The surface covered by this nanobody lay on an HTH arsR-type domain-containing protein. It took in strand residues and neighboring loops, with helix residues at its edges, and it mixed nonpolar side chains with exposed backbone and several charges.

Target sequence: MNEILEQTLAALADPNRRRVIELLCDQPYTAGELAREIGLSPAALSRHLRVLKSIGMIAEVPLYSDARLRAYALRPQPMADLKTWVTNNEERWTRQMETLARRATSGS

Starting nanobody: QVQLVEYGGGSVQAGGYLRLSCVASGSISSIIEMGWYRQAPGKERELVASIVSPRRIYYADSVKGRFTISRDNAKNTVYLQMNSLKPEDTAVYYCAALVLGPEPTDYWGQGTQVTVSS

This is the structural model for those sequences.
Amino acid sequence: MNEILEQTLAALADPNRRRVIELLCDQPYTAGELAREIGLSPAALSRHLRVLKSIGMIAEVPLYSDARLRAYALRPQPMADLKTWVTNNEERWTRQMETLARRATSGS
Amino acid sequence: QVQLVEYGGGSVQAGGYLRLSCVASGSISSIIEMGWYRQAPGKERELVASIVSPRRIYYADSVKGRFTISRDNAKNTVYLQMNSLKPEDTAVYYCAALVLGPEPTDYWGQGTQVTVSS
Repeated sequence: MNEILEQTLAALADPNRRRVIELLCDQPYTAGELAREIGLSPAALSRHLRVLKSIGMIAEVPLYSDARLRAYALRPQPMADLKTWVTNNEERWTRQMETLARRATSGS
Repeated sequence: QVQLVEYGGGSVQAGGYLRLSCVASGSISSIIEMGWYRQAPGKERELVASIVSPRRIYYADSVKGRFTISRDNAKNTVYLQMNSLKPEDTAVYYCAALVLGPEPTDYWGQGTQVTVSS
């Protein structure tokens, strides 16, 4: 399995990083807004955002109103890769269950 | 790729009102912020209003209390309601969208003229 998938799974193991992702599914947020929503200090949140940004799960963009103010938004690719992995393994399991069912009826 | 088309420009008397709209199409789920800029002849383009979310809206001091930005997600449209218009509001108004693609990218409409007569 590729390096990006491994990094995505590792990032999502942390409950605070999962909460960041869940909030960003709804809309972009600044770091200050995320800290308030999650209840983290700015320093603790900053570490989580660096992890998510470094693996390409989120991006930071400057806002029109103040170029020093950054909004965070989800990038779609790591989540799409995770979805593909889950879907592929679920399909493999389903095919195995169908094969076992057919063999049970023919094994007398 | 995002395409922006402005509507609603025109001429009005001072004290009048106009409503601009900007319809976005294309990869609109990647739009981070939308805004309205204006440029009067001989002046630099300036940010008038912008919206990231219902809780994060910006207005330039010169338009606070007179202009309202809003977004209709169902129609992929951002609006600028311009009340109590003044001759100094005369400008070409541009819709802009900040889009997260492979790189953060700004997209611009072609602009719509607003003229306010005294």

Nothing was measured at the bench: every structure and outcome here is a computed prediction. Residues are numbered sequentially along each chain, not by an antibody scheme, and CDR1 to CDR3 are the nanobody's variable loops. Each trial made substitutions in the nanobody and was compared with the parent, the best design up to that point.

## Trial 1: Y58E

In CDR2, Y58 rested against the target's S65. The predicted effect of replacing it with glutamate was negative, and the variant could not be placed reliably on the target. Losing the ring probably removed useful contact, and the new carboxylate may have been repelled by the target's nearby D66.

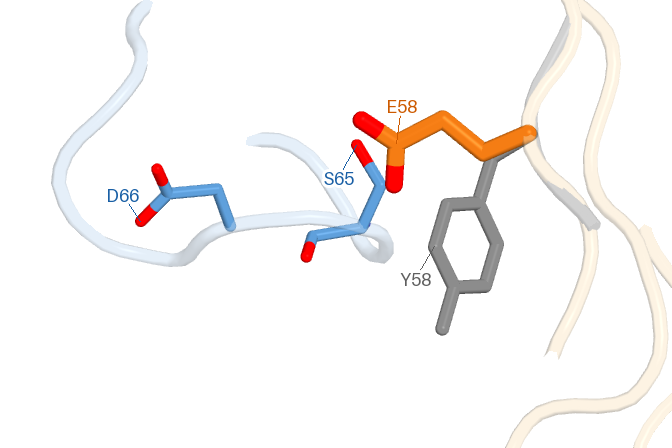
Y58E overlaid on the parent's pose near target S65 and D66, with the old side chain gray, the new one orange and target residues blue. Throughout, dashed lines are the polar contacts of just the one model drawn; only those that persist from model to model count as bonds in the text.

## Trial 2: S50R, S53D, L98I

In CDR2, S50 touched the target's Y64 and S53 hydrogen-bonded to its Q27. L98 in CDR3 contacted the target's V61 and Y64, also bonding to the latter through its backbone. The calculation disfavored the combination and left its position uncertain. New charges or the earlier branching of isoleucine could each have disturbed the fit.

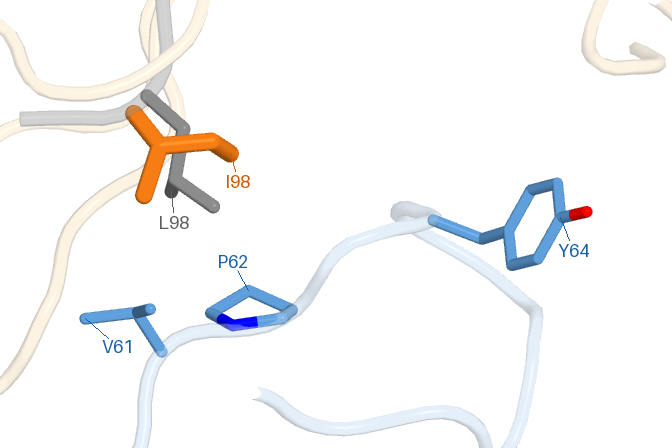
L98I beside target V61, P62 and Y64.

## Trial 3: E33I, S50W, V52W

The binder's E33, in CDR1, lay against the target's L63 and Y64 and hydrogen-bonded to the Y64 backbone. In CDR2, S50 met the target's Y64, and V52 its P28 and L63. By the model, this variant was less likely to bind. No dependable arrangement emerged; isoleucine lacks glutamate's hydrogen-bonding group, and the tryptophans may have been too bulky.

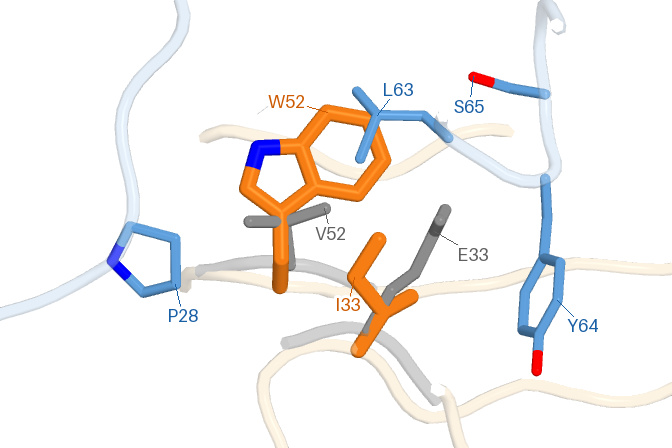
V52W and E33I overlaid on the parent's pose, with target P28, L63, Y64 and S65.

## Trial 4: I32W, L100I, G101W

I32 in CDR1 covered the target's P28, V61 and A73. In CDR3, L100 touched the target's A59 and A73, while the G101 backbone bonded to its R75. These substitutions were predicted to destabilize the complex, whose geometry became doubtful. Crowding by large rings was plausible, though no single cause was isolated.

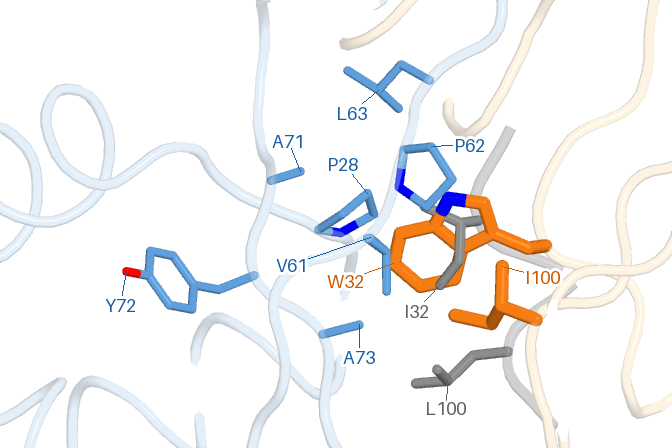
I32W and L100I near target P28, V61 and A73.

## Trial 5: E33A, V52A, P102A

Alanine replaced the binder's E33, which engaged the target's L63 and Y64; V52, which met its P28 and L63; and P102 in CDR3, which grazed its R75. The predicted effect was negative, with no trustworthy placement. Trimming these side chains presumably sacrificed hydrogen bonding, nonpolar contact or loop stiffness.

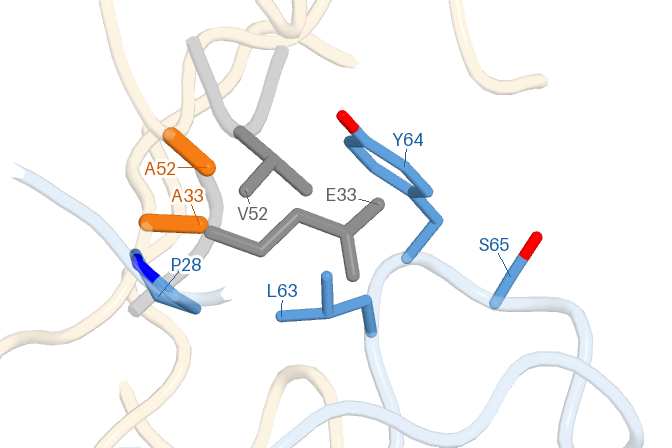
E33A and V52A with target P28, L63, Y64 and S65.

## Trial 6: V52I

V52, seated against the target's P28 and L63, was lengthened by one carbon. This substitution was disfavored by the calculation. The model did not settle on how the variant sat, so no contacts were available to explain why so modest a change mattered.

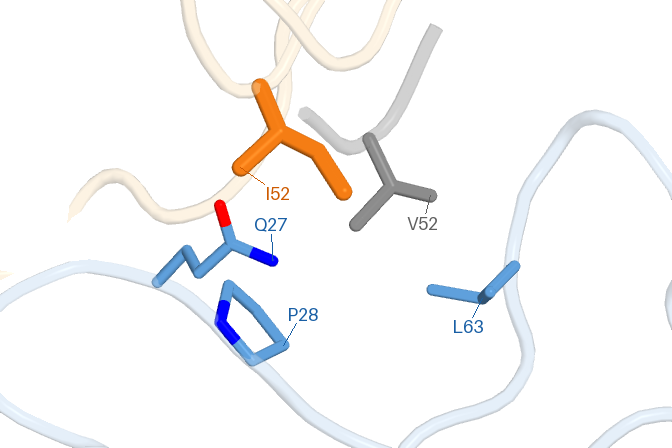
V52I beside target Q27, P28 and L63.

## Trial 7: V52I, A97Y, G101R

The same change against the target's P28 and L63 was joined by two in CDR3, where the backbones of A97 and G101 bonded to the target's Y64 and R75, respectively. The set was predicted to stabilize the complex and became the parent.

I52 and Y97 kept the earlier contacts, while R101 had no lasting partner. The binder's E33 gained hydrogen bonds to the side chain and backbone of the target's S65, and R56 in CDR2 gained one to the target's P28 backbone. Binder S50 eased away from target Y64, and binder L98 from target V61. Since V52I alone had been disfavored, the CDR3 changes probably helped, perhaps by reshaping the loop.

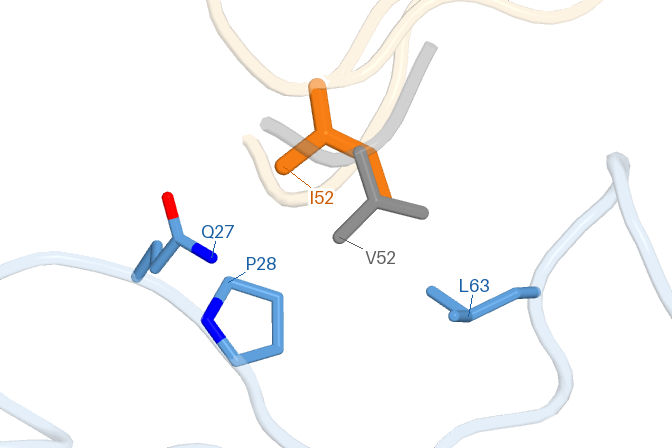
V52I with target Q27, P28 and L63.

## Trial 8: E103S

E103 in CDR3 formed a salt bridge with the target's R75. With serine there, the predicted effect was essentially neutral, and the parent was retained. S103 made no persistent target contact, suggesting that the bridge contributed little, as is common for ion pairs exposed to water.

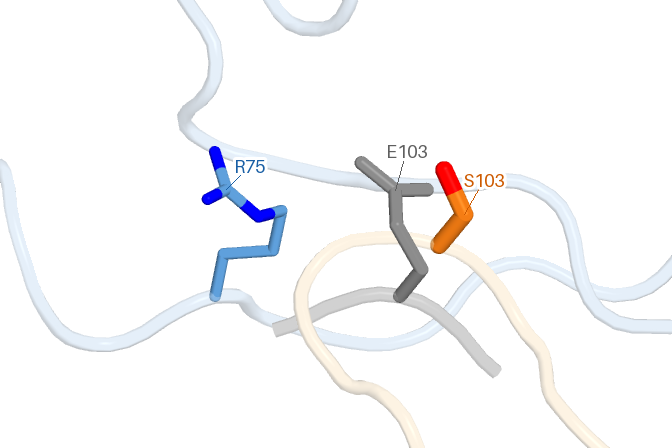
E103S near target R75.

## Trial 9: E33Q, M34L, L98V

The binder's E33 contacted the target's L63 and hydrogen-bonded to its Y64 and S65. M34 in CDR1 only brushed that tyrosine, whereas L98 both touched it and bonded to it. The calculation strongly disfavored the variant and could not position it securely. Each exchange was conservative, but together they may have upset the fit around the target's Y64.

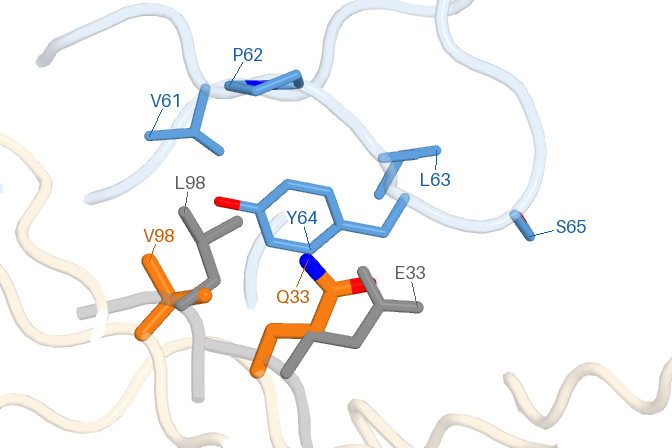
E33Q and L98V beside target V61, P62, L63, Y64 and S65.

## Trial 10: I32V

I32, which in this parent leaned on the target's P28, was shortened by one carbon. The model rated the variant less likely to bind. V32 still reached the target's P28 and also touched its V61, so the contacts offered no clear explanation.

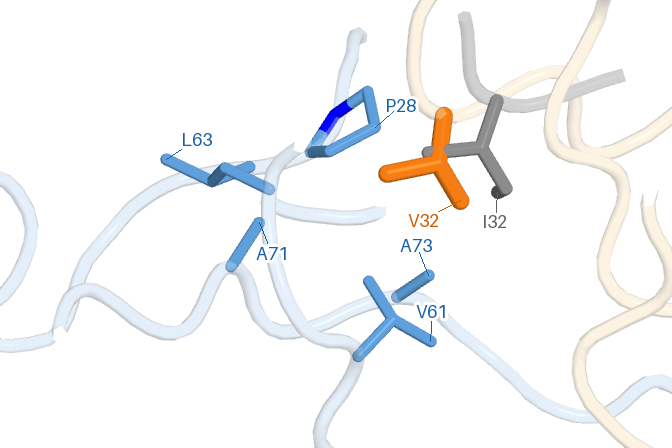
I32V among target P28, V61, L63, A71 and A73.

## Trial 11: S50I, Y97R, P104F

S50 skimmed the target's Y64 and S65, the Y97 backbone bonded to its Y64, and P104 in CDR3 lay against its V61 and P62. The predicted effect was strongly negative, leaving the docking unresolved. Added bulk at position 50, a new charge or loss of the rigid proline could have been responsible.

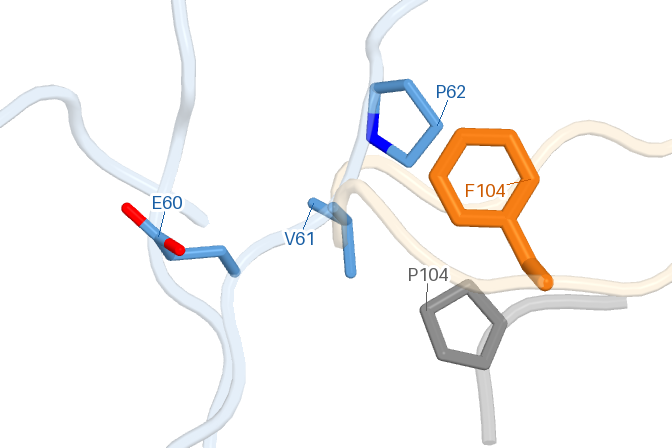
P104F overlaid on the parent's pose, near target E60, V61 and P62.

## Trial 12: S50W

Here S50, in light contact with the target's Y64 and S65, was changed alone. Tryptophan was predicted to destabilize the complex severely, and no credible placement was found. There was probably little room at this position, which would also fit the earlier combinations that enlarged it.

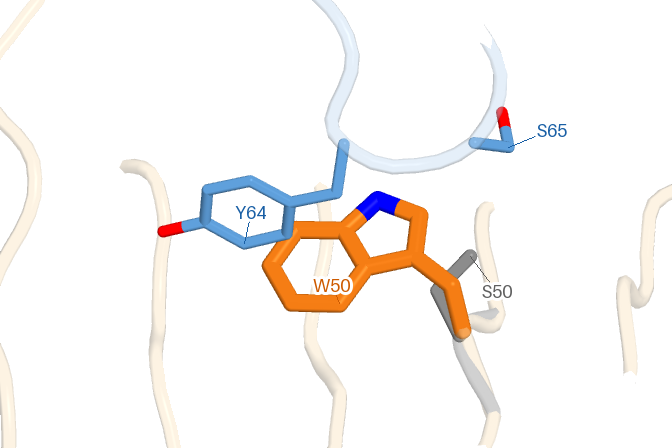
S50W overlaid on the parent's pose, beside target Y64 and S65.

## Trial 13: Y58F

Y58, against the target's S65, lost its hydroxyl group. The calculation showed no real preference, so the parent stayed. F58 made the same contact. Taken with Y58E, this suggested that the ring was useful and the hydroxyl dispensable.

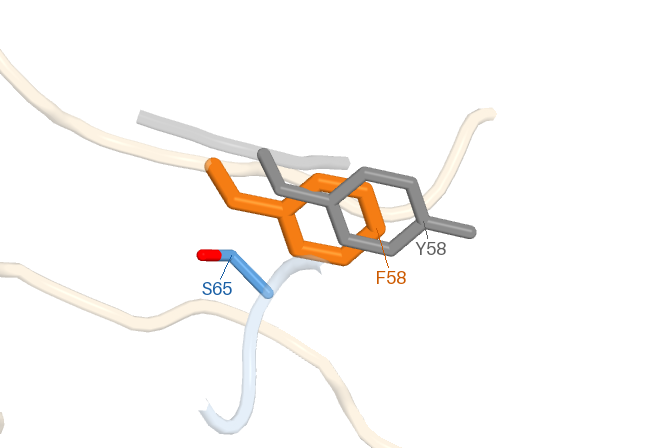
Y58F next to target S65.

## Trial 14: L98Y, P104N, D106L

All three positions lay in CDR3. L98 and D106 hydrogen-bonded to the target's Y64, and P104 met its V61 and P62. By the model, the variant was far less likely to bind, and its orientation was uncertain. Leucine could not replace aspartate's side-chain bonding, and the other changes may have distorted the loop.

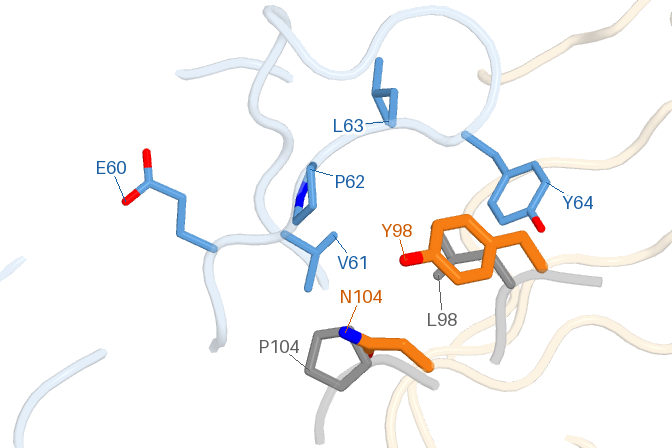
L98Y and P104N with target E60, V61, P62, L63 and Y64.

## Trial 15: M34V

M34 had only glancing contact with the target's Y64. The predicted effect of valine was positive, and it was carried forward. V34 was similarly remote, but binder I32 gained contact with target V61, while binder R56 lost its bond to target P28. Position 34 usually faces a nanobody's core, so the benefit may have come indirectly, through the seating of CDR1.

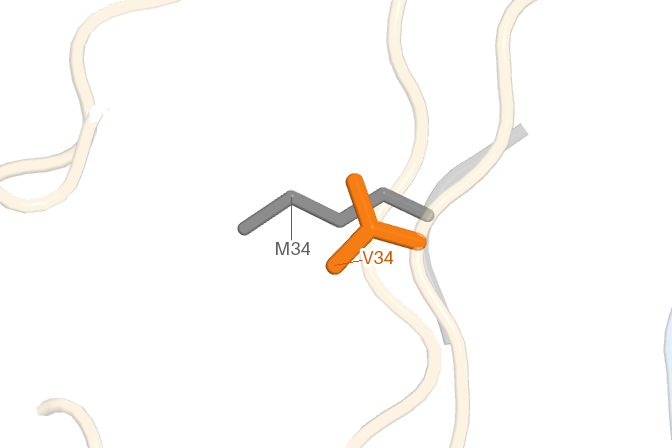
M34V, with no target residue close enough to be drawn.

## Trial 16: L98V

L98 spanned the target's P62 and Y64 and made a backbone hydrogen bond to the tyrosine. Shortening it was strongly disfavored by the calculation.

V98 still touched the target's Y64 but lost that bond and the P62 contact. Binder A96 and Y97 also lost their hold on target Y64, and binder P104 left target P62. New contacts, including a bond from binder S30 to the target's L74 backbone, evidently did not compensate. Leucine's length and shape seemed to keep CDR3 in register.

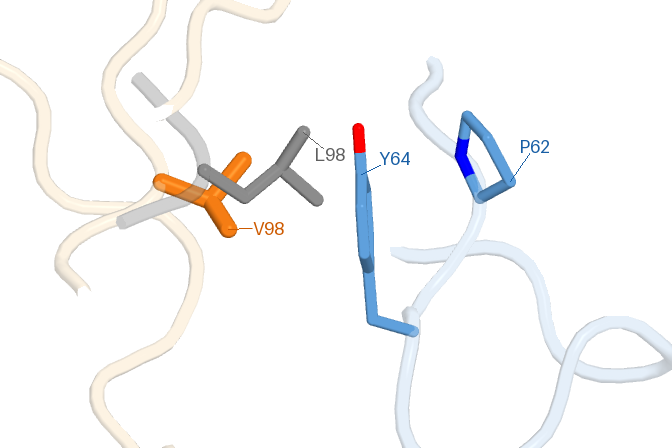
L98V beside target P62 and Y64.

## Trial 17: R56K, A96E, E103Q

The binder's R56 formed a salt bridge with the target's E33. In CDR3, A96 touched the target's Y64 and E103 paired with its R75. A large destabilization was predicted, without a reliable structure for the complex. Because E103S had been neutral, suspicion fell on the other changes, particularly a charge introduced beside the target's tyrosine.

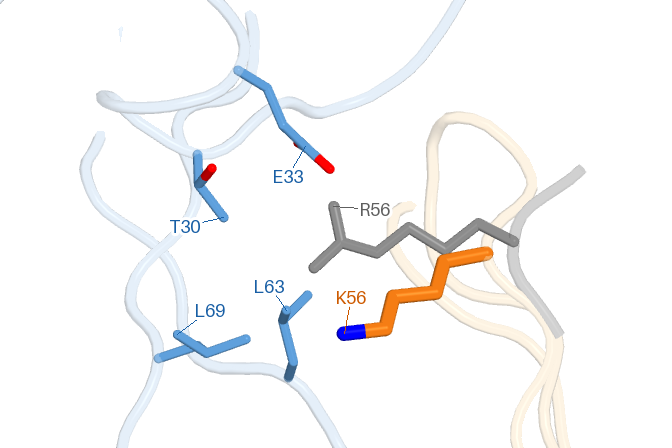
R56K overlaid on the parent's pose, with target T30, E33, L63 and L69.

## Trial 18: S29Y, I32V, P102R

In CDR1, S29 had no regular partner and I32 touched the target's P28 and V61. The P102 backbone bonded to the target's R75. This variant was more likely to bind, by the model, and became the parent.

Y29 and its neighbor S30 reached the target's P76, and V32 retained the target's V61. R102 kept the backbone bond to the target's R75, and R101 added another. Binder R56 traded its salt bridge for a bond to the target's P28 backbone, while binder S53 lost its bond to target Q27 and binder L98 its contact with target P62. Aromatic rings often stack well on proline, making Y29 a plausible contributor, though it was not tested alone. I32V by itself had been disfavored in an earlier parent.

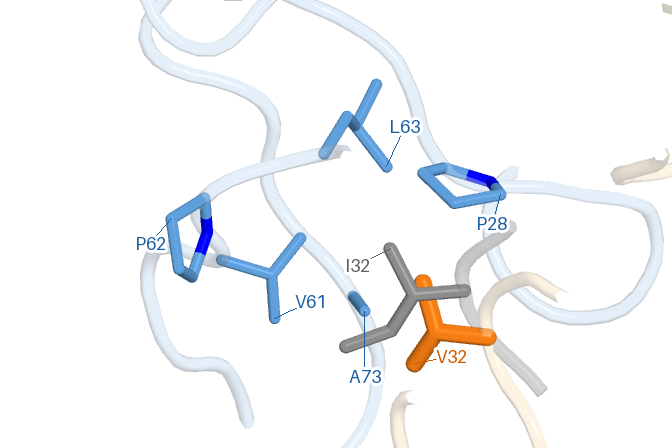
I32V near target P28, V61, P62, L63 and A73.

## Trial 19: S53T

S53 in CDR2 was now in only slight contact with the target's Q27. Threonine was favored by the calculation and was kept. T53 lightly touched the target's D26 and Q27, too little to explain the gain; its branched side chain may have steadied the loop.

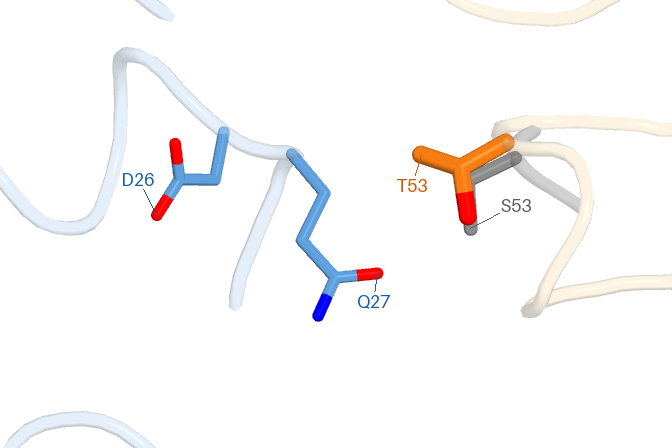
S53T beside target D26 and Q27.

## What the predictions favored

The best design overall came from trial 19 and carried S29Y, I32V, M34V, V52I, S53T, A97Y, G101R and P102R. The model considered it far more likely to bind than the starting nanobody and was confident of its interface.

Final nanobody: QVQLVEYGGGSVQAGGYLRLSCVASGSIYSIVEVGWYRQAPGKERELVASIITPRRIYYADSVKGRFTISRDNAKNTVYLQMNSLKPEDTAVYYCAYLVLRREPTDYWGQGTQVTVSS

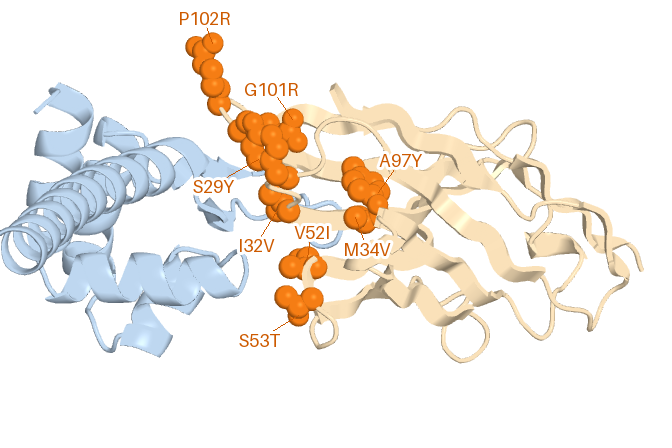
The whole final complex, with the target pale blue, the binder pale orange and side chains that differ from the start as orange spheres.

The predicted interface centered on the target's Y64. Binder framework residues Y37 and L47 surrounded it together with A96 and L98, while D106 and the backbones of residues 97 and 98 supplied hydrogen bonds. The binder's E33 bonded to the target's Y64 and S65, and every combination that replaced it was disfavored.

Around this center, binder V32, I52, L100 and P104 covered a largely nonpolar patch including the target's P28, A59, V61, P62, L63 and A73. At the edges, binder Y29 met target P76, binder R56 bonded to target Q27 and P28, and the backbones of binder residues 101 and 102 held target R75, despite the like charge of R102.

The predictions favored leucine at binder position 98, a small residue at 50, an aromatic ring at 58, valine at 34 and threonine at 53, while the salt bridge from 103 appeared optional. They argued against shortening L98, putting bulk at 50 or an acid at 58 and, less directly, disturbing the hydrogen bonds around the target's Y64. Valine at 32 and isoleucine at 52 were favored only alongside other substitutions.